Client: My target is a cupin 2 conserved barrel domain-containing protein from Micrococcaceae: MPPKAFGPAEADPNADVHVFRAADAPEPRTGTPPAMTRKLEGDGANLIFLTFTPGQVLRAHTTAHPITLQTLQGTLKVVTDQGEVDLVVGTVMHLRAMVVHEVSAPEDAPERNVLLLTMLTGERHSTDPTAAA

The starting design is a 92-residue minibinder: GFARDYERDPDVLQDVLIYGMQGNLKALDELIRELEEAINDPSVSPRLRRKLAILLPYVKEMREALERGDDAAFDRALNRFQDRVQELMRER

Predicted structure:
């Protein structure tokens, strides 16, 4: 049984090289939650893009894997039990698995704010313990 | 077929959460189909099949709200879905 991620990713996981840009993020959606698309279920990581309009919120939750969070465009805010972080372009956060976090676009944010969430799932292409190192 | 090689329920449930949160009709239809397949797949552990079966009606509720364009209903359904997934990720 392949341990494929639940649901399709947009990019071919078997390609050796993938390149994504902030412009590849999904079109904004209406309502409170941001638009979200898994761009890649890759070797060692899922790459997930989210697009926030001002006031949208990815409600507080945990992830089963460690993640990194970084803004590719615009301005976002991250809240954890350790406080708030202004997640501006150039700032990277790392969260261990199961750390509670909430991400939002402030009401005064630009019209389009793009989050890269990298979920660190670990290498999957080398699952045979007898394979040569 | 995502659960056979995955012995940790939280990892599978994390993937279900991501897929459900993509929030478009195509993604929700595919998630429903995959949940139904996994629920009926004897290679998936009975414990995981039970958890996936619990989540299926939540996903259907989100899909119905999205199809009729009801943002408020979708937001409420997504919140309930997220809460239930988080609850199931904790061990019993």
């Amino acid at each position: 049984m392949p341990p494929k991620a639940f649901g399709p990713a947009e990019a071919d996981p078997n390609a050796d090289v993938h390149v994504f840009r902030a412009a590849d993020a999904p079109e904004p959606r209406t309502g409170t939650p941001p638009a979200m698309t898994r761009k890649l279920e890759g070797d060692g990581a899922n790459l997930i893009f989210l697009t926030f309009t001002p006031g949208q919120v990815l409600r507080a939750h945990t992830t089963a894997h460690p993640i990194t969070l970084q803004t590719l465009q615009g301005t976002l805010k991250v809240v954890t039990d350790q406080g708030e972080v202004d997640l501006v372009v150039g700032t990277v956060m790392h969260l261990r698995a199961m750390v509670v976090h909430e991400v939002s676009a402030p009401e005064d944010a630009p019209e389009r704010n793009v989050l890269l969430l990298t979920m660190l799932t670990g290498e999957r292409h080398s699952t045979d313990p007898t394979a040569a190192a | 077929g995502f659960a056979r090689d995955y012995e940790r329920d939280p990892d599978v449930l994390q993937d279900v959460l991501i897929y459900g949160m993509q929030g478009n009709l195509k993604a929700l239809d595919e998630l429903i189909r995959e949940l139904e397949e996994a629920i009926n797949d004897p290679s998936v552990s009975p414990r995981l099949r039970r958890k996936l079966a619990i989540l299926l009606p939540y996903v259907k509720e989100m899909r119905e709200a999205l199809e009729r364009g009801d943002d408020a209903a979708f937001d409420r359904a997504l919140n309930r879905f997220q809460d239930r997934v988080q609850e199931l990720m904790r061990e019993r």

Where does it sit?

Consultant: Binder helix 1 lies against the target's strands, around Met36, Arg38, Ile48 and Met119. Helix 4 meets the target loops at Arg29 to Pro33 and Arg59 to Thr62, while helices 1 and 2 both touch target Phe6. Every structure and effect we discuss is predicted, and none is measured.

Client: Does changing the binder's glutamine 22 to glutamate and glutamine 82 to asparagine weaken the interaction?

Consultant: No, it is predicted to tighten, and this design becomes the running best. Gln22, on helix 1, hydrogen-bonds to the backbone of target Arg38, whereas Glu22 forms a salt bridge with that arginine and binder Asp15 loses its own. On helix 4, Gln82 only grazes the target, but the shorter Asn82 bonds to the backbone of target Ala60. Either replacement could be responsible.

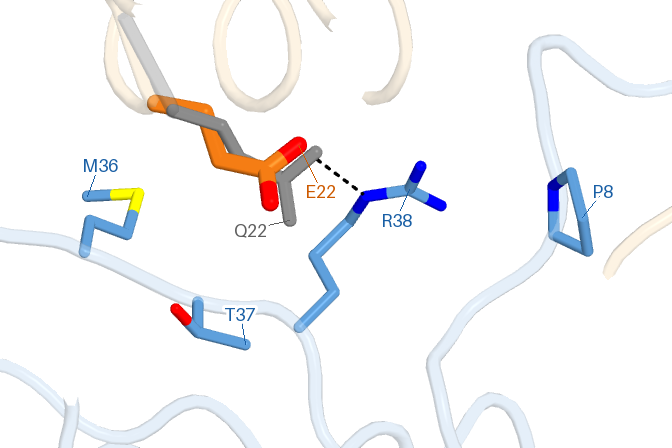
Glutamine 22 to glutamate, with the old side chain gray, the new one orange, and target Met36, Thr37 and Arg38 blue. Dashes in these pictures mark polar contacts in a single prediction; the text counts only contacts that most of the models share.

Client: Does glycine 23 to arginine, with glutamate 34 to alanine, improve binding, or is it a liability?

Consultant: It's a large predicted liability. Binder Gly23 sits in a loop, its backbone hydrogen-bonded to target Arg29. Arginine loses that bond and brings two positive charges together, which probably outweighs its new bond to target Thr32. On helix 2, residue 34 touches target Phe6 either way.

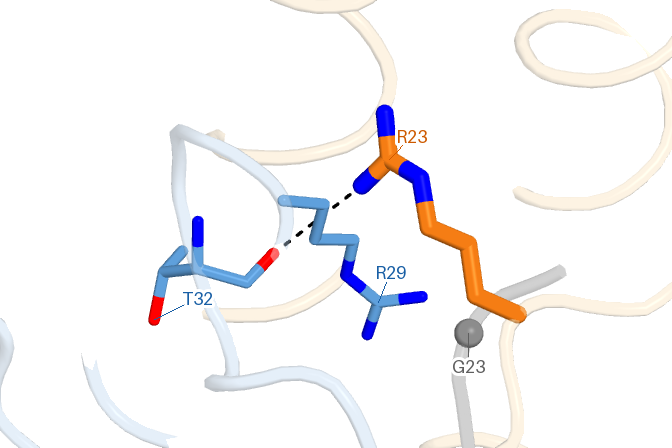
Glycine 23 to arginine, beside target Arg29 and Thr32.

Client: I'm tempted to drop glycine 23 to asparagine with aspartate 71 to asparagine. Would I miss a better binder?

Consultant: No, drop it; predicted binding declines sharply. In the running best, Gly23 bonds to target Arg29, and Asp71 on helix 4 bonds to target Thr30 and Gly31. The new design cannot be placed reliably, so there are no new contacts to explain the decline.

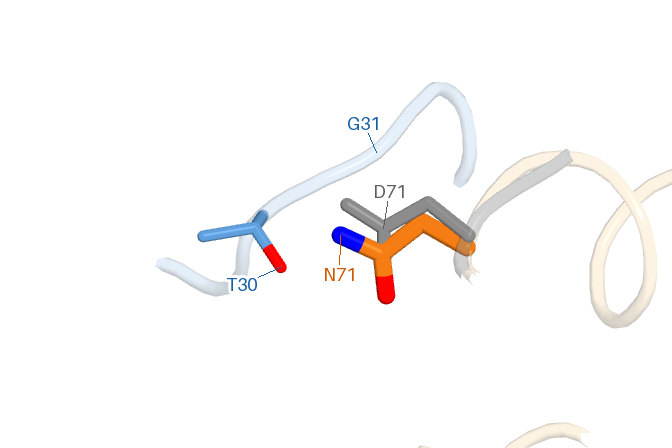
Aspartate 71 to asparagine, overlaid on the running best's pose near target Thr30 and Gly31.

Client: Is the design with isoleucine 18 to phenylalanine and glutamate 22 to serine going to bind worse?

Consultant: Yes, it is expected to. On helix 1, Phe18 keeps isoleucine's contacts with target Ile48 and Met119, and trades Arg38 for Met36 and Thr63. Small, neutral Ser22 gives up the salt bridge to target Arg38, and binder Tyr19 loses that arginine too, which may be the cost.

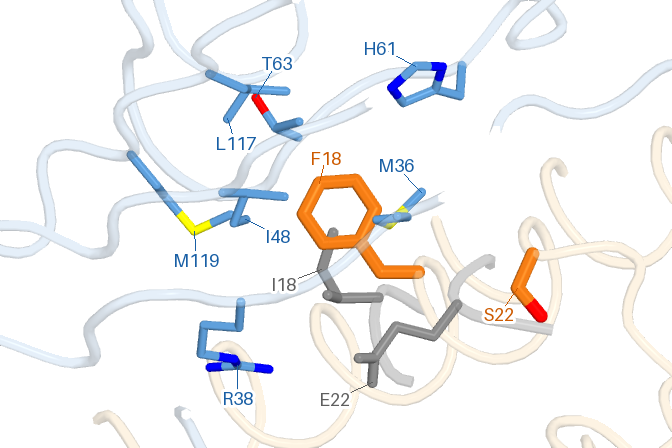
Isoleucine 18 to phenylalanine and glutamate 22 to serine, with target Met36, Arg38, Ile48 and Met119.

Client: Does glycine 23 to tryptophan, with asparagine 79 to tyrosine, weaken the interaction?

Consultant: Yes, the modelled interaction is much weaker. Trp23 spreads over target Arg29 and Pro33 to Met36, but loses the backbone bond to Arg29. Tyr79, on helix 4, still touches target Arg59 without asparagine's hydrogen bond. The binder shifts and its Asn82 loses target Ala60, so the two rings may be too bulky.

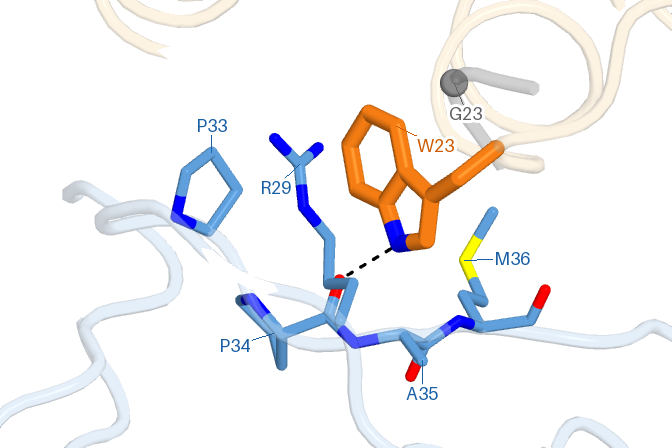
Glycine 23 to tryptophan, with target Arg29 and Pro33 to Met36.

Client: Is glutamine 86 to histidine an improvement or a liability?

Consultant: A liability, by prediction. Gln86, on helix 4, hydrogen-bonds to both the backbone and side chain of target Thr62. Histidine keeps only the backbone bond, suggesting that a rigid ring cannot serve both partners as the flexible amide does.

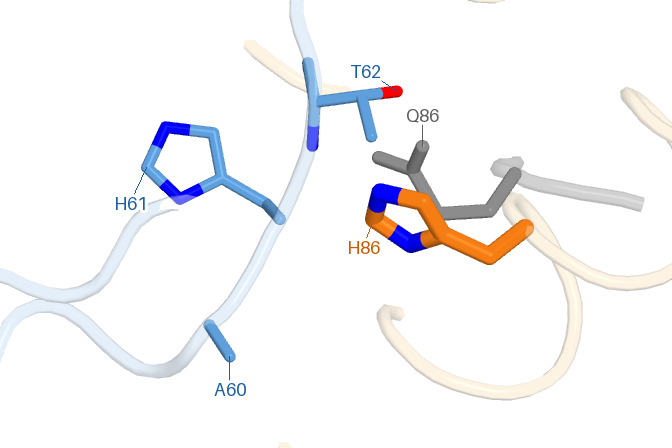
Glutamine 86 to histidine, beside target Ala60, His61 and Thr62.

Client: Would skipping glutamine 14 to glutamate with glycine 23 to aspartate mean missing a better binder?

Consultant: No, computed binding falls steeply. Glu14, on helix 1, keeps glutamine's contacts and adds a hydrogen bond to target His65. Asp23, however, loses the backbone bond to target Arg29, and binder Glu22 loses its salt bridge. I suspect position 23, even with a charge that complements the arginine.

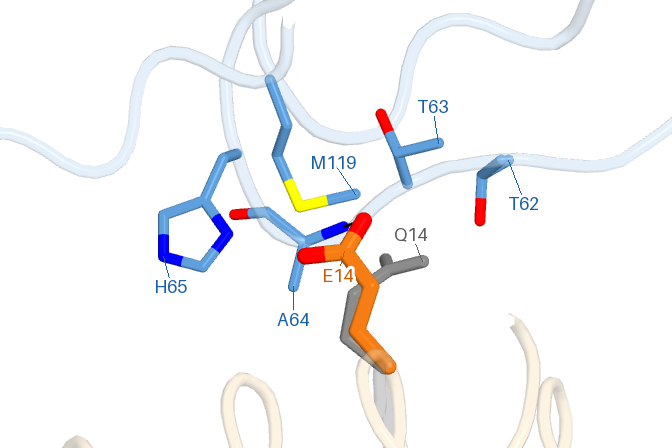
Glutamine 14 to glutamate, with target Thr63, Ala64, His65 and Met119.

Client: Is isoleucine 18 to phenylalanine alone going to make binding worse?

Consultant: No, predicted binding is better, and this becomes the running best. The ring reaches target Met36, Thr63 and Leu117 as well as Ile48 and Met119, apparently filling this largely hydrophobic patch better than isoleucine. That points to Ser22 as the problem in the earlier pairing.

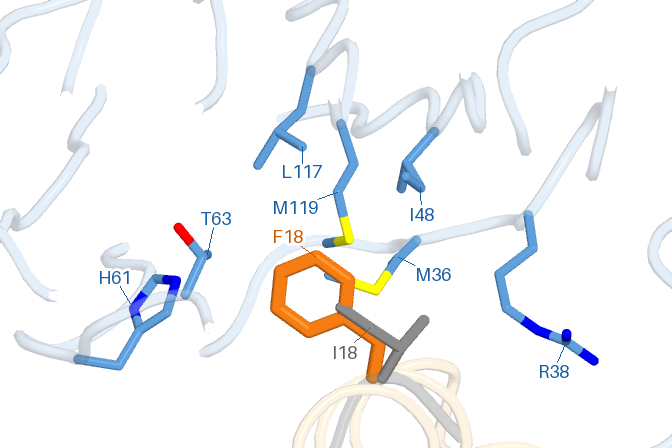
Isoleucine 18 to phenylalanine, among target Met36, Ile48, Thr63, Leu117 and Met119.

Client: Does phenylalanine 2 to tyrosine, with glutamate 22 to lysine, weaken the interaction?

Consultant: Yes, greatly, in the prediction. Lys22 still touches target Met36, but a positive side chain cannot replace glutamate's salt bridge to target Arg38. In the binder's opening loop, Tyr2 loses phenylalanine's contact with target Lys4. The charge reversal seems the likelier cause.

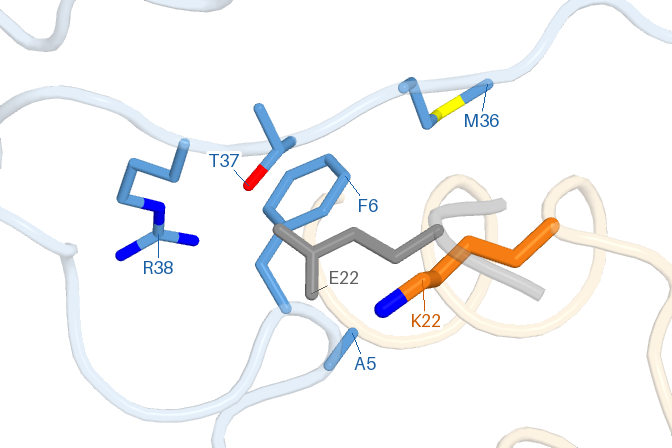
Glutamate 22 to lysine, near target Met36, Thr37 and Arg38.

Client: Does glutamate 34 to phenylalanine help binding or hurt it?

Consultant: It is predicted to hurt. Binder Glu34 rests against target Phe6 and hydrogen-bonds to the backbone there and at Gly7. Phenylalanine touches target Pro3 and Ala5 instead, which presumably doesn't repay the lost bonds.

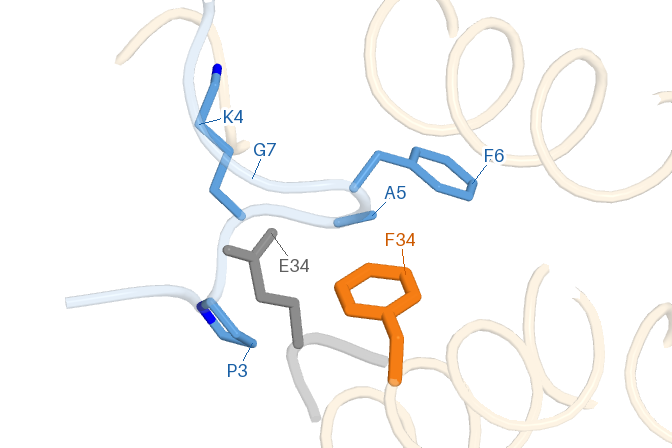
Glutamate 34 to phenylalanine, alongside target Pro3 to Gly7.

Client: If I drop glutamate 7 to lysine with glutamine 14 to glutamate, do I miss a better binder?

Consultant: Yes, keep it; it is predicted to bind better and becomes the running best. Binder loop residue 7 has no lasting target contact in either form. Glu14 retains glutamine's bond to target Ala64 and adds bonds to the backbone and side chain of target His65, while binder Met89 settles against target Thr63 and Ala64. A carboxylate accepts hydrogen bonds well, so Glu14 plausibly contributes, though this pairing doesn't isolate it.

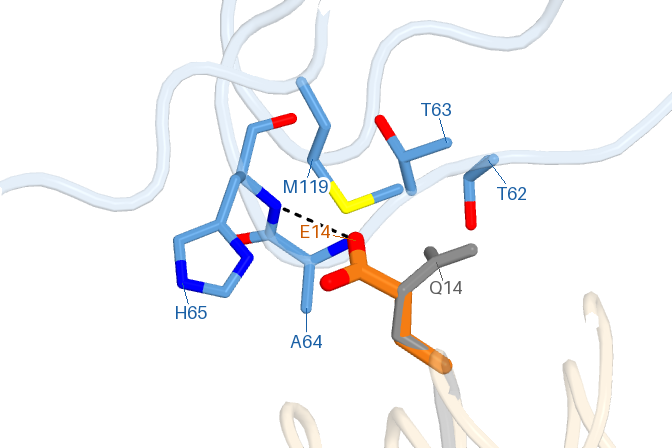
Glutamine 14 to glutamate, with target Thr62 to His65 and Met119.

Client: Will the design with arginine 33 to glutamate and glutamine 86 to glutamate bind worse?

Consultant: Yes, far worse, as modelled. Residue 33, on helix 2, has no stable target partner before or after. Glu86 loses both hydrogen bonds to target Thr62, perhaps because glutamate lacks the amide's donor group, and binder Asn82 loses target Ala60.

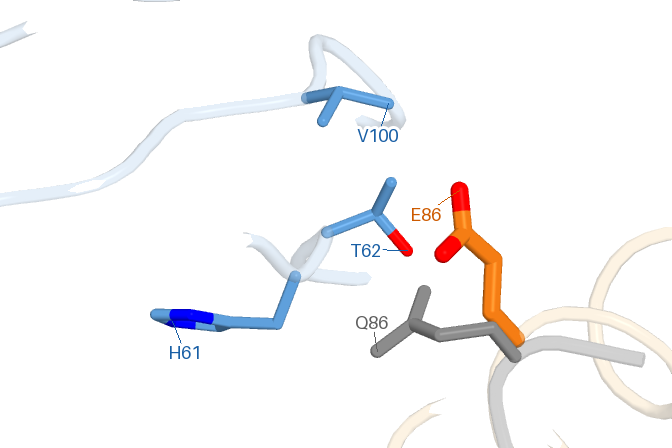
Glutamine 86 to glutamate, near target His61, Thr62 and Val100.

Client: Does asparagine 82 to tyrosine weaken the interaction?

Consultant: Yes, the predicted weakening is large. Tyrosine keeps the bond to target Ala60 and adds contacts with target Arg59 and His61. But the binder shifts, breaking the bonds from its Gly23 to target Arg29 and its Glu14 to the target's His65 backbone. The ring seems to gain locally at the expense of the overall fit.

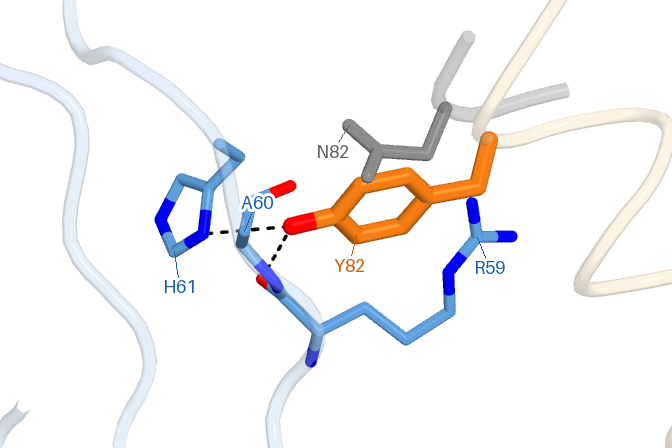
Asparagine 82 to tyrosine, beside target Arg59, Ala60 and His61.

Client: Is phenylalanine 2 to tyrosine, with aspartate 71 to asparagine, a gain or a liability?

Consultant: It's a computed liability. Binder residue 2 holds no regular target contact either way. Asn71 still hydrogen-bonds to target Thr30 and touches Gly31, losing only its packing against Thr30. The pose moves, but these contacts don't clearly explain the result.

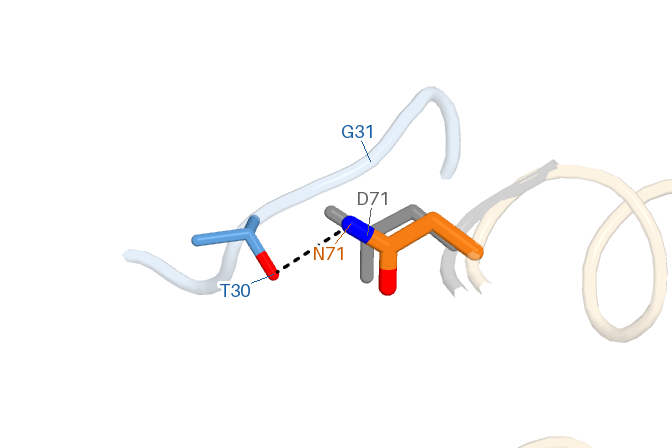
Aspartate 71 to asparagine, beside target Thr30 and Gly31.

Client: I'm inclined to leave out methionine 21 to glutamate. Would I lose a better binder?

Consultant: No, predicted binding drops a long way. Both side chains reach from helix 1 to target Met36, but a charge is probably costly against that hydrophobic neighbour. Binder Asp75 also comes away from target Thr32 and Pro33.

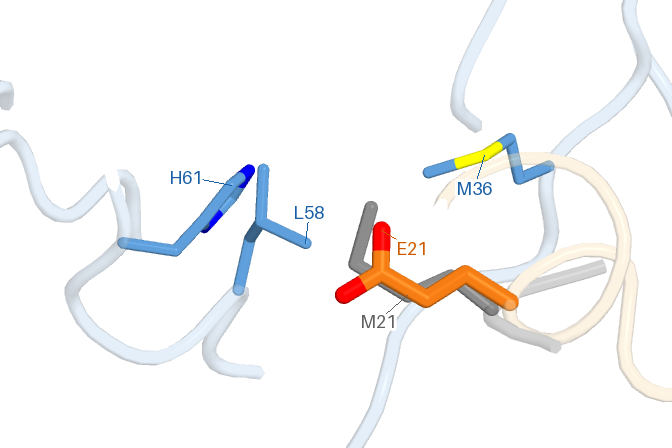
Methionine 21 to glutamate, with target Met36, Leu58 and His61.

Client: Is the glutamine 86 to threonine design going to bind worse?

Consultant: Yes, much worse, by prediction. Threonine only brushes target His61 and Thr62, and both of glutamine's hydrogen bonds disappear. Although polar, it looks too short to span the gap.

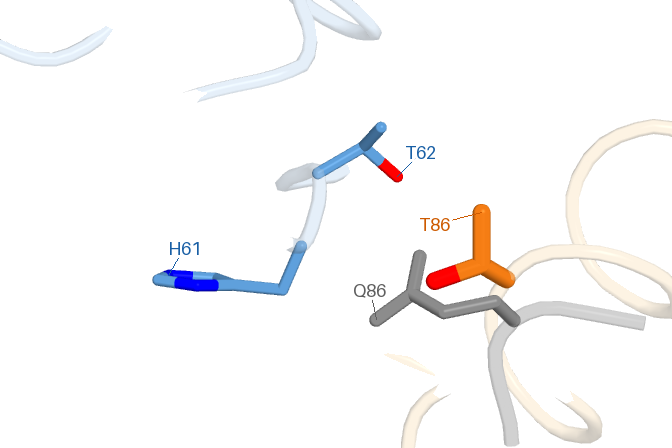
Glutamine 86 to threonine, with target His61 and Thr62.

Client: Does returning glutamate 22 to glutamine weaken the interaction?

Consultant: Yes, it is expected to. Glutamine keeps the contact with target Met36 but loses the salt bridge to target Arg38. The side chains are similar in size, so the charge appears to be what matters.

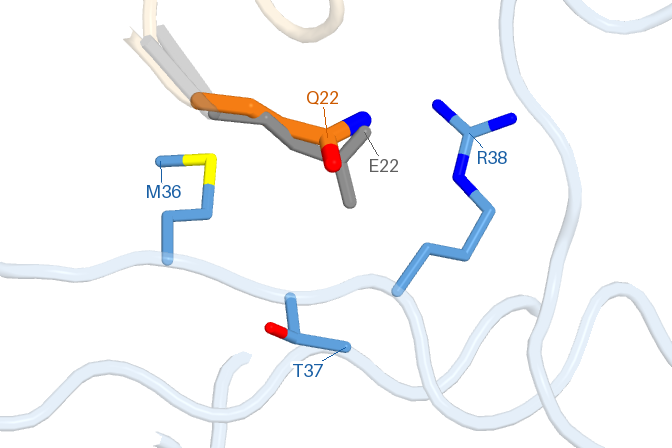
Glutamate 22 to glutamine, beside target Met36, Thr37 and Arg38.

Client: Does combining glutamate 14 to glutamine with glutamate 22 to glutamine improve binding, or is it a liability?

Consultant: It's a severe predicted liability. The salt bridge to target Arg38 goes again, and Gln14 loses the bonds to target His65. The decline exceeds that with Gln22 alone, which suggests Glu14 makes its own contribution.

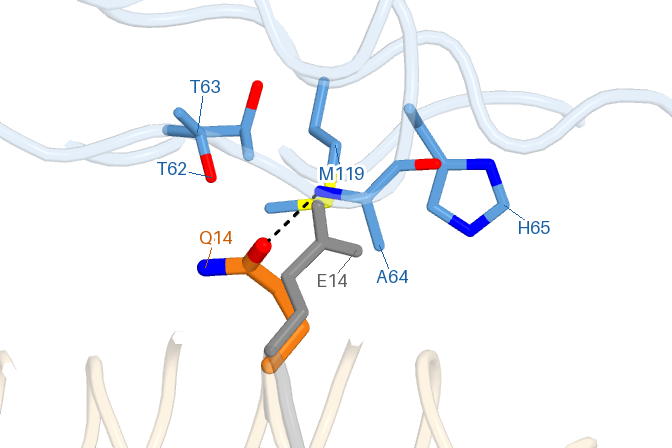
Glutamate 14 to glutamine, with target Thr63, Ala64, His65 and Met119.

Client: Would dropping phenylalanine 2 to arginine with phenylalanine 18 to leucine cost me a better binder?

Consultant: No, modelled binding declines heavily. Leu18 keeps target Met36, Ile48 and Met119 but no longer reaches Thr63 or Leu117. Arg2 picks up target Pro129, where phenylalanine has no consistent partner. An underfilled hydrophobic patch is a plausible cause, though Arg2 may share the blame.

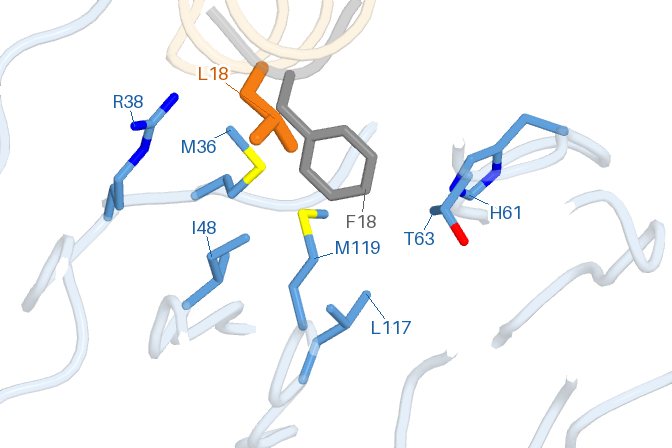
Phenylalanine 18 to leucine, among target Met36, Ile48, Thr63, Leu117 and Met119.

Client: Which design is best overall?

Consultant: The one carrying glutamate 7 to lysine, glutamine 14 to glutamate, isoleucine 18 to phenylalanine, glutamine 22 to glutamate and glutamine 82 to asparagine. It is predicted to bind far better than the starting design, with a confidently modelled interface. Its sequence is: GFARDYKRDPDVLEDVLFYGMEGNLKALDELIRELEEAINDPSVSPRLRRKLAILLPYVKEMREALERGDDAAFDRALNRFNDRVQELMRER

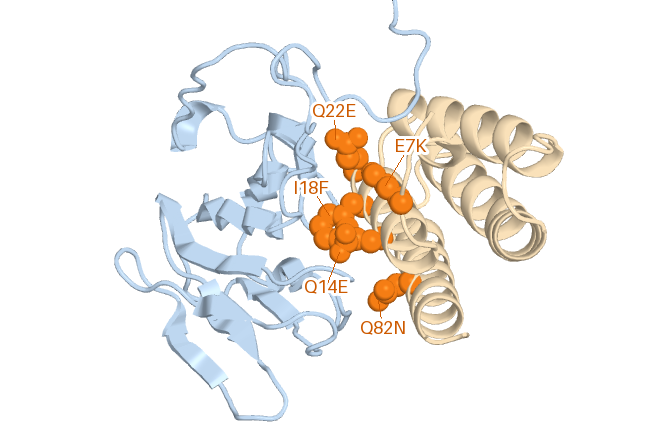
The final complex, with the target pale blue, the binder pale orange and the side chains that differ from the start as orange spheres.

Client: So what does this target want from a binder?

Consultant: On helix 1, the predictions favor a hydrophobic centre flanked by acids. Aromatic Phe18 covers target Met36, Ile48, Leu117 and Met119, with nonpolar Met21 alongside. Binder Glu14 hydrogen-bonds to target Ala64 and His65, and binder Glu22 pairs with target Arg38.

On helix 4, they favor amides of suitable length: compact Asn82 for the target's Ala60 backbone and longer Gln86 for both bonds to target Thr62. They also favor keeping binder Glu34 by target Phe6, and binder Gly23 by target Arg29. Every design replacing that glycine fares far worse, though each carries a second replacement. Binder Lys7 comes along without evidence of a benefit of its own.

In the binder, the predictions argue against removing or reversing the charge at 22, an acid at 21, aromatic rings at 34 or 82, and histidine, threonine or probably glutamate at 86. Extra bulk appears to pay on the target's hydrophobic strands, but not where it disturbs hydrogen bonds to the surrounding loops.